# Design review of a minibinder against phosphatase NudJ

Target, phosphatase NudJ from Shewanellaceae (possibly a single domain of it): MAERFKPNVTVAAIVVWQDKFLMVEEVIDGETVYNQPAGHLEPHESIINACEREVTEETGIAVKCQSITGIYQYQAKPELQFLRFTFHCIVNQYGTTLEPPQTRPQDPQIIAAHWLTHDQIKALEPQLRSPLILQSIEDYFASKSATLRVLSDQFL

Starting binder, 65 residues: SEEAERLLRAALEWLLERMRRAIRSSGDGDDLDHAAKKFRSVLRVLIKRFGREAVIRILRELLAQ

Backbone model:
Amino acid sequence: MAERFKPNVTVAAIVVWQDKFLMVEEVIDGETVYNQPAGHLEPHESIINACEREVTEETGIAVKCQSITGIYQYQAKPELQFLRFTFHCIVNQYGTTLEPPQTRPQDPQIIAAHWLTHDQIKALEPQLRSPLILQSIEDYFASKSATLRVLSDQFL
Amino acid sequence: SEEAERLLRAALEWLLERMRRAIRSSGDGDDLDHAAKKFRSVLRVLIKRFGREAVIRILRELLAQ
């Protein structure tokens, strides 16, 4: 039997505090890159839970998904396609401080987590891990949204 | 352009604050060296993208505040 094509299913989070977005810094092939909190879907895991887990693991920030900002197909290489579910998430812990929630990455692959404005992210575009980062932030500003009610995990 | 200057200023503000935090919190020279290397790496990207003169001008403005 020939094997069917299987894209890499990933989740990502748009986590906002005031005018800043939660970003992660990592080193890929010796180069510093910036990404949204993101990762692969695991077996028997809902995509909502995967997203909330990845944010916690990569940044130490606890969040709750509120809506789907977009579902993206991205052909990164001829043999590599991502199917990425990007969620708008809010921080579970909510303060009225002048400082954003403190980050504590738990994943050793994550060098640091940062709260960056849209302009700061755009200025760093050559170091962004994929074009989906800015695309999803633009979609968020354009108020693109789908309800989480279209998602079901009852057959996991 | 006006947009380019806005983006560059935003990035330099973040980069300076990142370095200030590293200086304040670092008790170890190895940690400070790592922060300095990261600062230099991002600065090189900004210089290549926005030009050396613009980077120097905006840095002077930010450091004078």

The site combined a largely helical stretch of the target, from Asp119 to Gln127, with strand residues including Glu25, Glu31, Thr32, Tyr34, His114 and Leu116. In the starting design, the binder's first helix presented Leu7, Ala10 and Trp14, flanked by arginines that paired with acidic target residues. Its second helix contributed Lys38, Val45 and Arg49.

All structures and binding effects described here were computed, and none was measured. Each variant was made from and compared with the reference, meaning the best design up to that point.

1. Ala10Ile left the design a far weaker predicted binder. Ala10, in the first helix, had rested against target Asp119 and Gln120, with a backbone hydrogen bond to the latter. The variant could not be placed on the target with confidence, possibly because a bulky, branched side chain did not fit where the helix approached so closely. The edit was dropped.

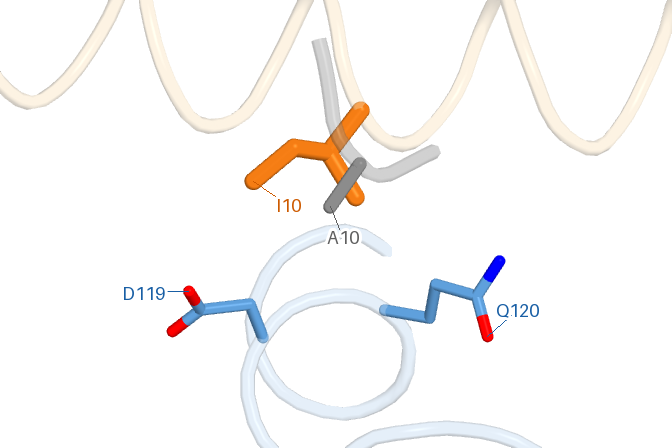
Ala10Ile is shown with the old side chain in gray, the new one in orange, and target Asp119 and Gln120 in blue. Throughout, dashed lines are the polar contacts of just the one model drawn; the discussion ignores those that don't recur across predictions.

2. Next to the reference, the Leu7Gln variant was predicted to bind far worse. Leu7, also in the first helix, had lain against target Asp119, Lys122 and Ala123, whereas glutamine gave no reliable binding position. Despite its charges, this patch offers nonpolar surface in the alanine methyl and the lysine stem, which probably suited leucine better than a polar amide. Leu7 stayed.

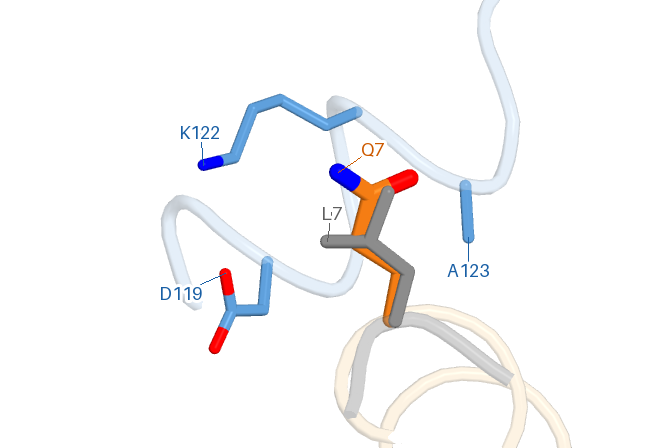
Leu7Gln is shown beside target Asp119, Lys122 and Ala123.

3. With Leu7Ile and Arg49His, the reference remained by far the better predicted binder. Arg49, in the second helix, had hydrogen-bonded to the backbone of target Lys122 and Ala123 while leaning on Ala123 and Pro126. Histidine is shorter and mostly neutral, and isoleucine branches closer to the backbone than leucine. Either could have spoiled the fit, and no dependable model of the complex emerged to tell them apart.

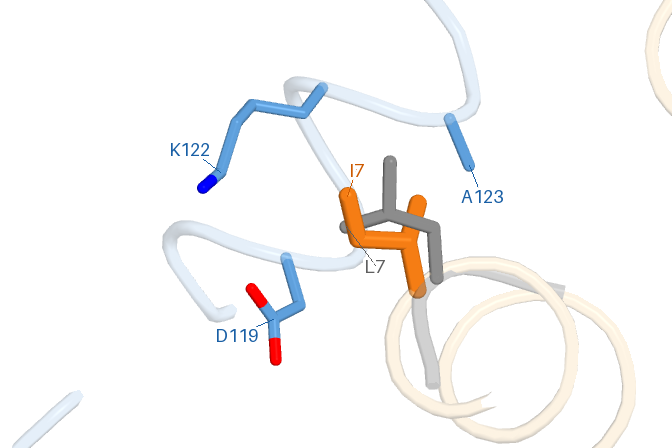
Leu7Ile, one edit of the pair, is shown with target Asp119, Lys122 and Ala123.

4. Trp14Phe made for a weaker predicted binder and was not kept. Trp14 had reached from the first helix into a patch formed by target Tyr34, His114, Leu116, Gln120 and Leu124. Phenylalanine met the same residues, but binder Arg6 no longer packed against target Asp119, and binder Lys38 lost its salt bridge to target Glu25. The smaller ring may have filled the patch less fully and let the binder shift.

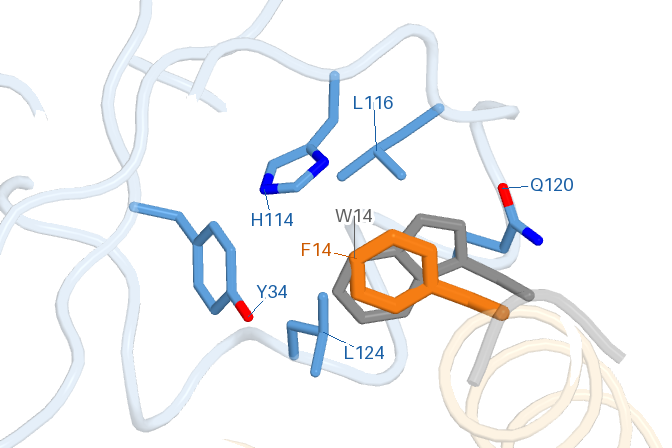
Trp14Phe is shown among target Tyr34, His114, Leu116, Gln120 and Leu124.

5. The variant combining Trp14Phe and Arg49Lys was predicted to bind far worse than the reference and was discarded. Unlike Trp14Phe alone, it had no well-defined place on the target, suggesting that lysine added a cost in this background. Its single amino group may have been a poor substitute for arginine's broad guanidinium group against the backbone of target Lys122 and Ala123.

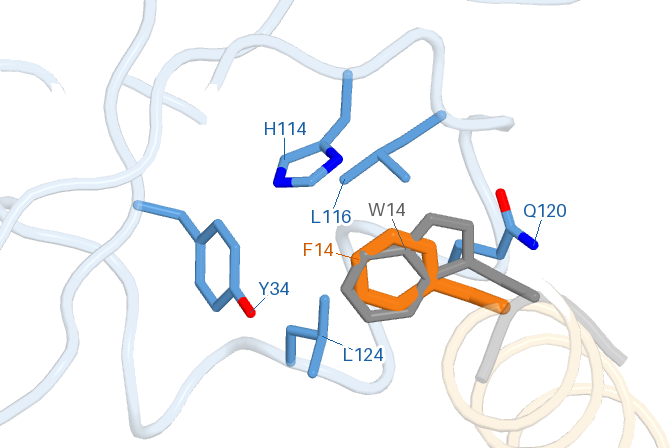
The Trp14Phe edit of this pair is shown with target Tyr34, His114, Leu116, Gln120 and Leu124.

6. Leu7Ala left the reference far ahead in predicted binding. The model could not settle on a bound arrangement, and a methyl group was probably too short to cover target Asp119, Lys122 and Ala123 as leucine had. Together with the glutamine result, this suggested that binder position 7 needed size as well as nonpolar character.

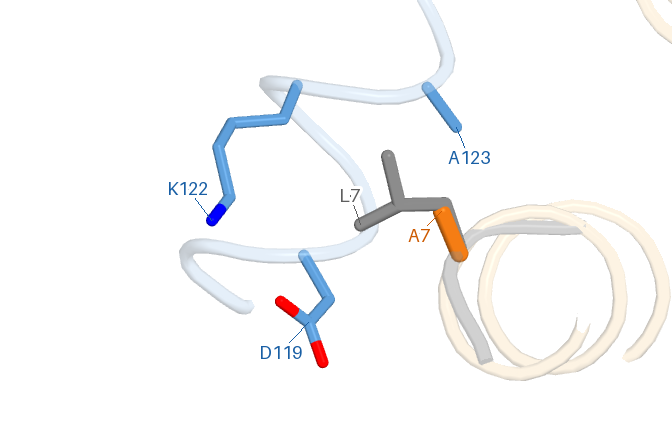
Leu7Ala is laid onto the reference's pose beside target Asp119, Lys122 and Ala123.

7. Leu7Ile with Arg49Lys produced a much weaker predicted binder, and neither edit was kept. Both preserved the general chemistry of the side chain, yet the variant's placement was uncertain. Binder Leu7 and Arg49 had approached target Lys122 and Ala123 from different helices, so reshaping both may have loosened a shared hold. Their separate effects were unresolved.

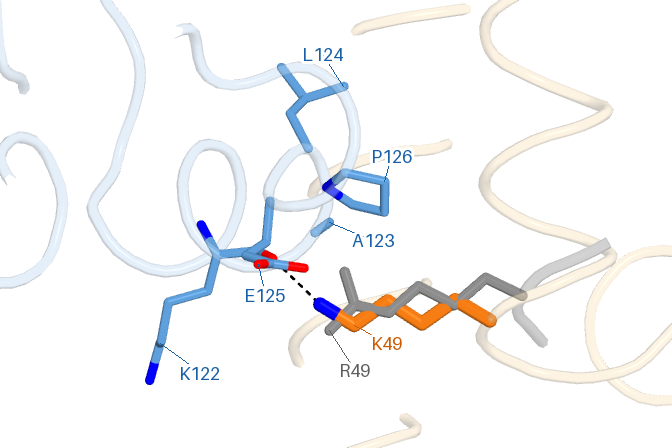
Arg49Lys, one edit of the pair, is shown along target Lys122 to Pro126.

8. Compared with the reference, the Arg49Tyr variant was expected to bind far worse. No convincing complex was found. Tyrosine put a rigid, neutral ring where a flexible, positive side chain had reached the target backbone at Lys122 and Ala123, close to acidic Glu125. The loss of charge or flexibility could have accounted for the result, and the edit was rejected.

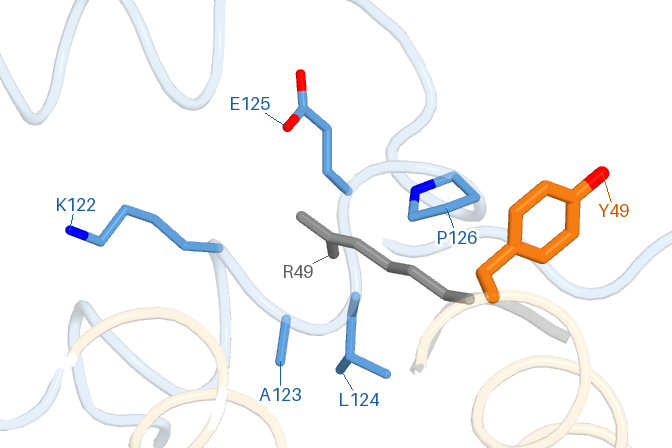
Arg49Tyr is laid onto the reference's pose along target Lys122 to Pro126.

9. Against Trp14Asn, the reference was again much the better predicted binder. The variant could not be reliably positioned, and a small polar side chain presumably could not replace the indole ring against target Tyr34, Leu116, Leu124 and their neighbors. The order at binder position 14, tryptophan over phenylalanine over asparagine, pointed to a need for broad nonpolar surface.

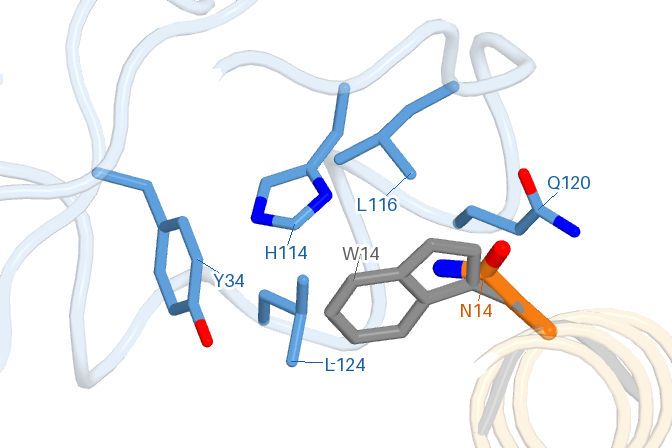
Trp14Asn is laid onto the reference's pose among target Tyr34, His114, Leu116, Gln120 and Leu124.

10. Arg21Lys left the design a stronger predicted binder, and this variant became the reference. Arg21, in the first helix, had formed a salt bridge with target Glu99, while lysine kept the charge but made no lasting contact with the target. The contacts did not explain the gain, though they suggested that this salt bridge was dispensable.

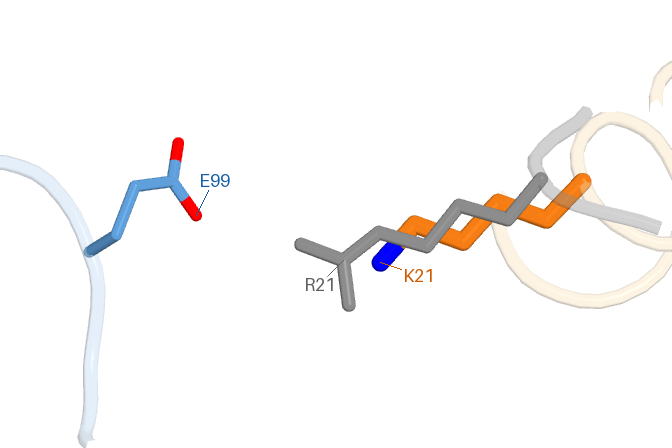
Arg21Lys is shown with target Glu99.

11. Next to the reference, the variant with Val45Gly and Arg49Lys was predicted to bind better, and both edits were carried forward. Val45 had sat against target Pro126 and Gln127, which glycine only grazed. Lys49 gave up arginine's hydrogen bonds to the target backbone but kept the packing on Ala123 and Pro126 and a salt bridge to Glu125, which the reference also had by then. Binder Ser41 gained hydrogen bonds to target Glu31, Gln127 and the Thr32 backbone, while binder Ala10 and Lys38 lost contacts with target Asp119 and Thr32, respectively. Removing valine's bulk may have let the second helix settle closer, although neither edit was tested alone.

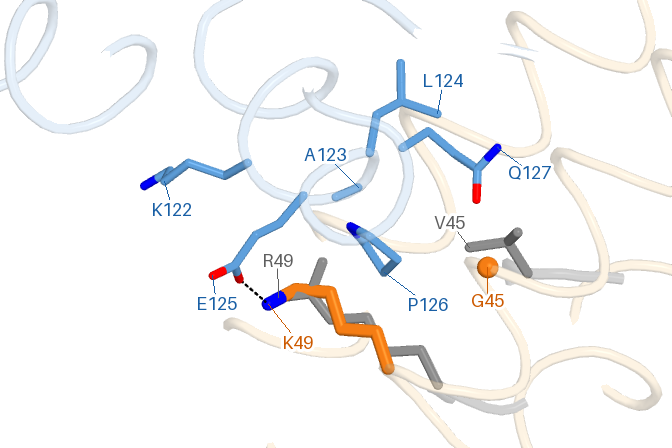
Val45Gly and Arg49Lys are shown along target Lys122 to Gln127.

12. With Phe50Val, the reference stayed far ahead in predicted binding. Phe50, in the second helix, had covered target Ala123, and the valine variant gave no trustworthy complex. Valine probably lacked the reach of the ring, and it may also have supported the binder's own helices less well.

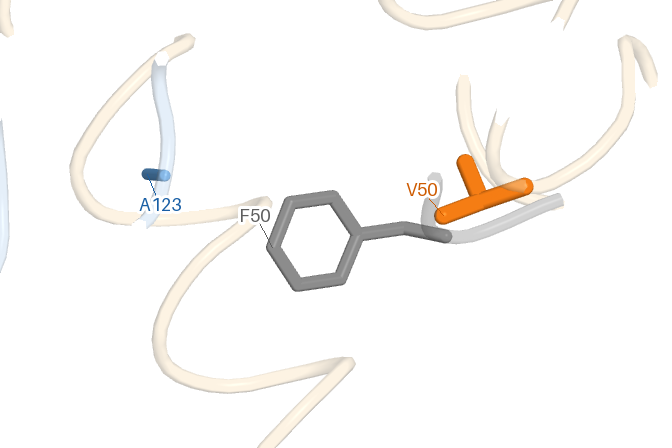
Phe50Val is shown beside target Ala123.

13. Arg44Lys with Gly45Val weakened predicted binding, and both edits were dropped. Lys44 did not maintain the salt bridge from Arg44 to target Glu31. Val45 regained its packing on target Pro126 and Gln127, the lost contacts of binder Ala10 and Lys38 returned, and binder Lys49 reached the backbone of target Lys122. However, the hydrogen bonds of binder Ser41 disappeared. They had now come and gone with Gly45, which supported the idea of a closer approach, but Arg44Lys could also have caused the decline.

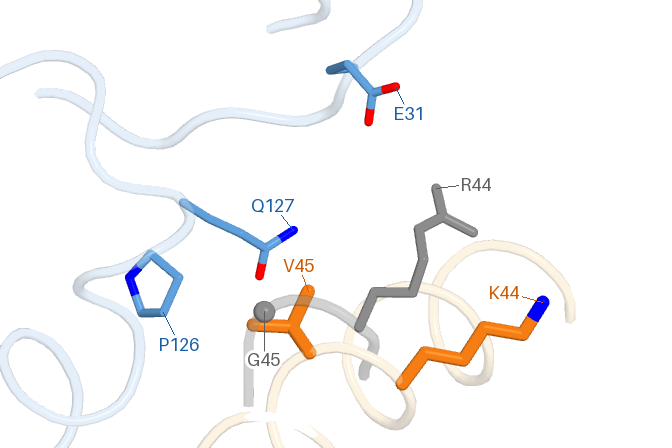
Arg44Lys and Gly45Val are shown with target Glu31, Pro126 and Gln127.

14. The variant carrying Arg18Val and Lys48Arg was predicted to bind better than the reference and replaced it. Arg18, in the first helix, had paired with target Glu25 and lain against His114, whereas valine made no persistent contact. In the second helix, Arg48 brushed target Pro126 and Gln127, where lysine had found no stable partner. Binder Lys38 gained packing on target Glu25, perhaps because Arg18 no longer competed for it. The gain could not be assigned to either edit.

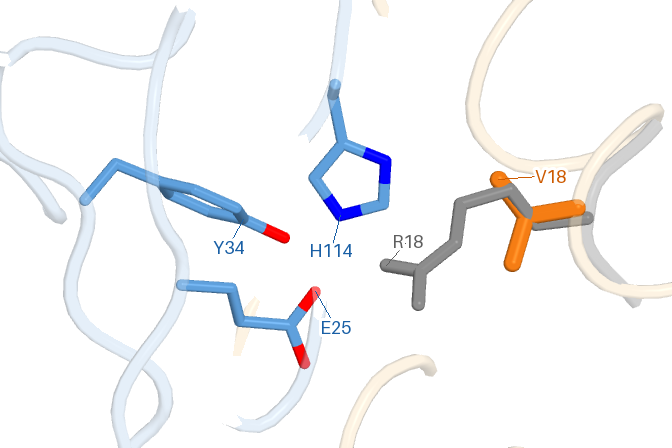
Arg18Val, one edit of the pair, is shown with target Glu25, Tyr34 and His114.

15. Leu8Tyr with Gly45Leu left the reference the better predicted binder by a wide margin. Leu8, in the first helix, had only skimmed target Ala123, as Gly45 had target Pro126 and Gln127. With both enlarged, no bound position was predicted with confidence. Crowding was plausible, especially at position 45 given the valine variant, but the tyrosine could equally have been responsible.

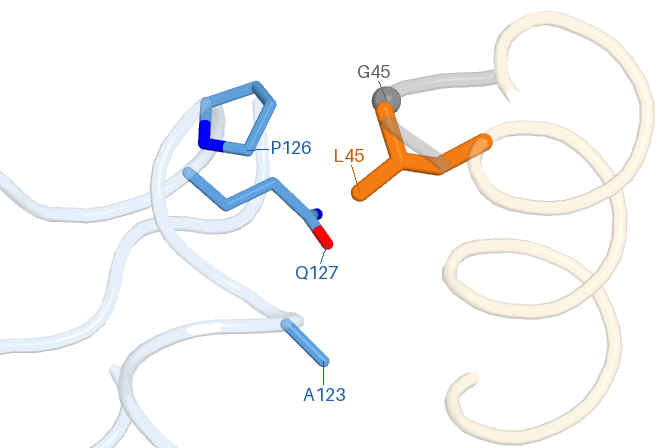
Gly45Leu, one edit of the pair, is shown with target Ala123, Pro126 and Gln127.

16. Lys38Arg gave a stronger predicted binder and was kept. Like lysine, arginine lay against target Glu25 and formed a salt bridge with it. Elsewhere on the second helix, binder His34 gained packing on target Ile111, while binder Val42 lost its contact with target Thr32. The longer side chain may have preserved the charge pair while letting the helix shift toward target Ile111.

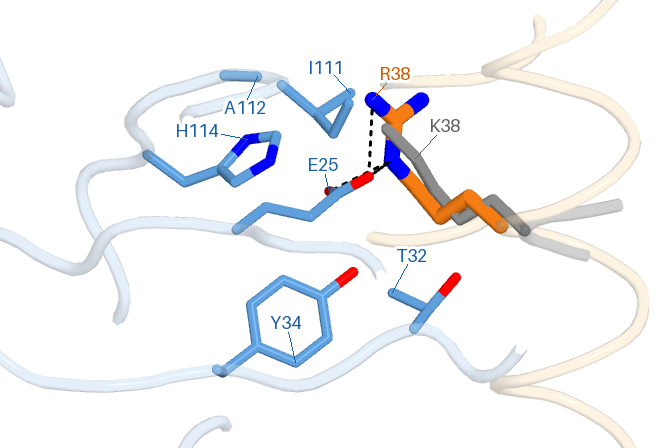
Lys38Arg is shown with target Glu25, Thr32, Tyr34, Ile111, Ala112 and His114.

Variant 16 was the best design overall and was predicted to bind far better than the start, with a confidently modelled interface. It carried Arg18Val, Arg21Lys, Lys38Arg, Val45Gly, Lys48Arg and Arg49Lys.

Final binder: SEEAERLLRAALEWLLEVMRKAIRSSGDGDDLDHAAKRFRSVLRGLIRKFGREAVIRILRELLAQ

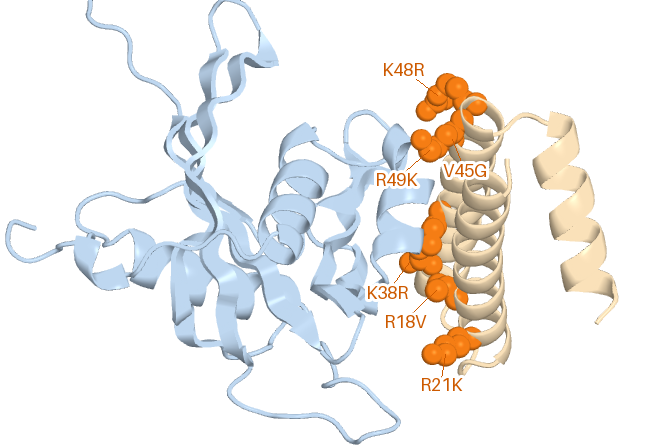
The final complex is shown with the target in pale blue, the binder in pale orange, and side chains that differ from the start as orange spheres.

On the binder's first helix, the predictions favored leucine at 7 against target Asp119 and Lys122, a small alanine at 10 beside target Gln120, and tryptophan at 14 in the patch around target Tyr34, Leu116 and Leu124. On the second helix, they favored arginine at 38 for target Glu25, a flexible positive side chain at 49 near target Glu125, and phenylalanine at 50 over target Ala123. Glycine at 45, introduced together with Lys49, accompanied the hydrogen bonds from binder Ser41 to target Glu31, Thr32 and Gln127.

The predictions argued against bulk at binder position 10, smaller or polar side chains at 7 and 14, tyrosine at 49 and valine at 50. Bulk at 45 also looked unfavorable, though that evidence came only from paired edits. The salt bridges from binder positions 18 and 21 did not need preserving, since predicted binding improved in the variants that lost them.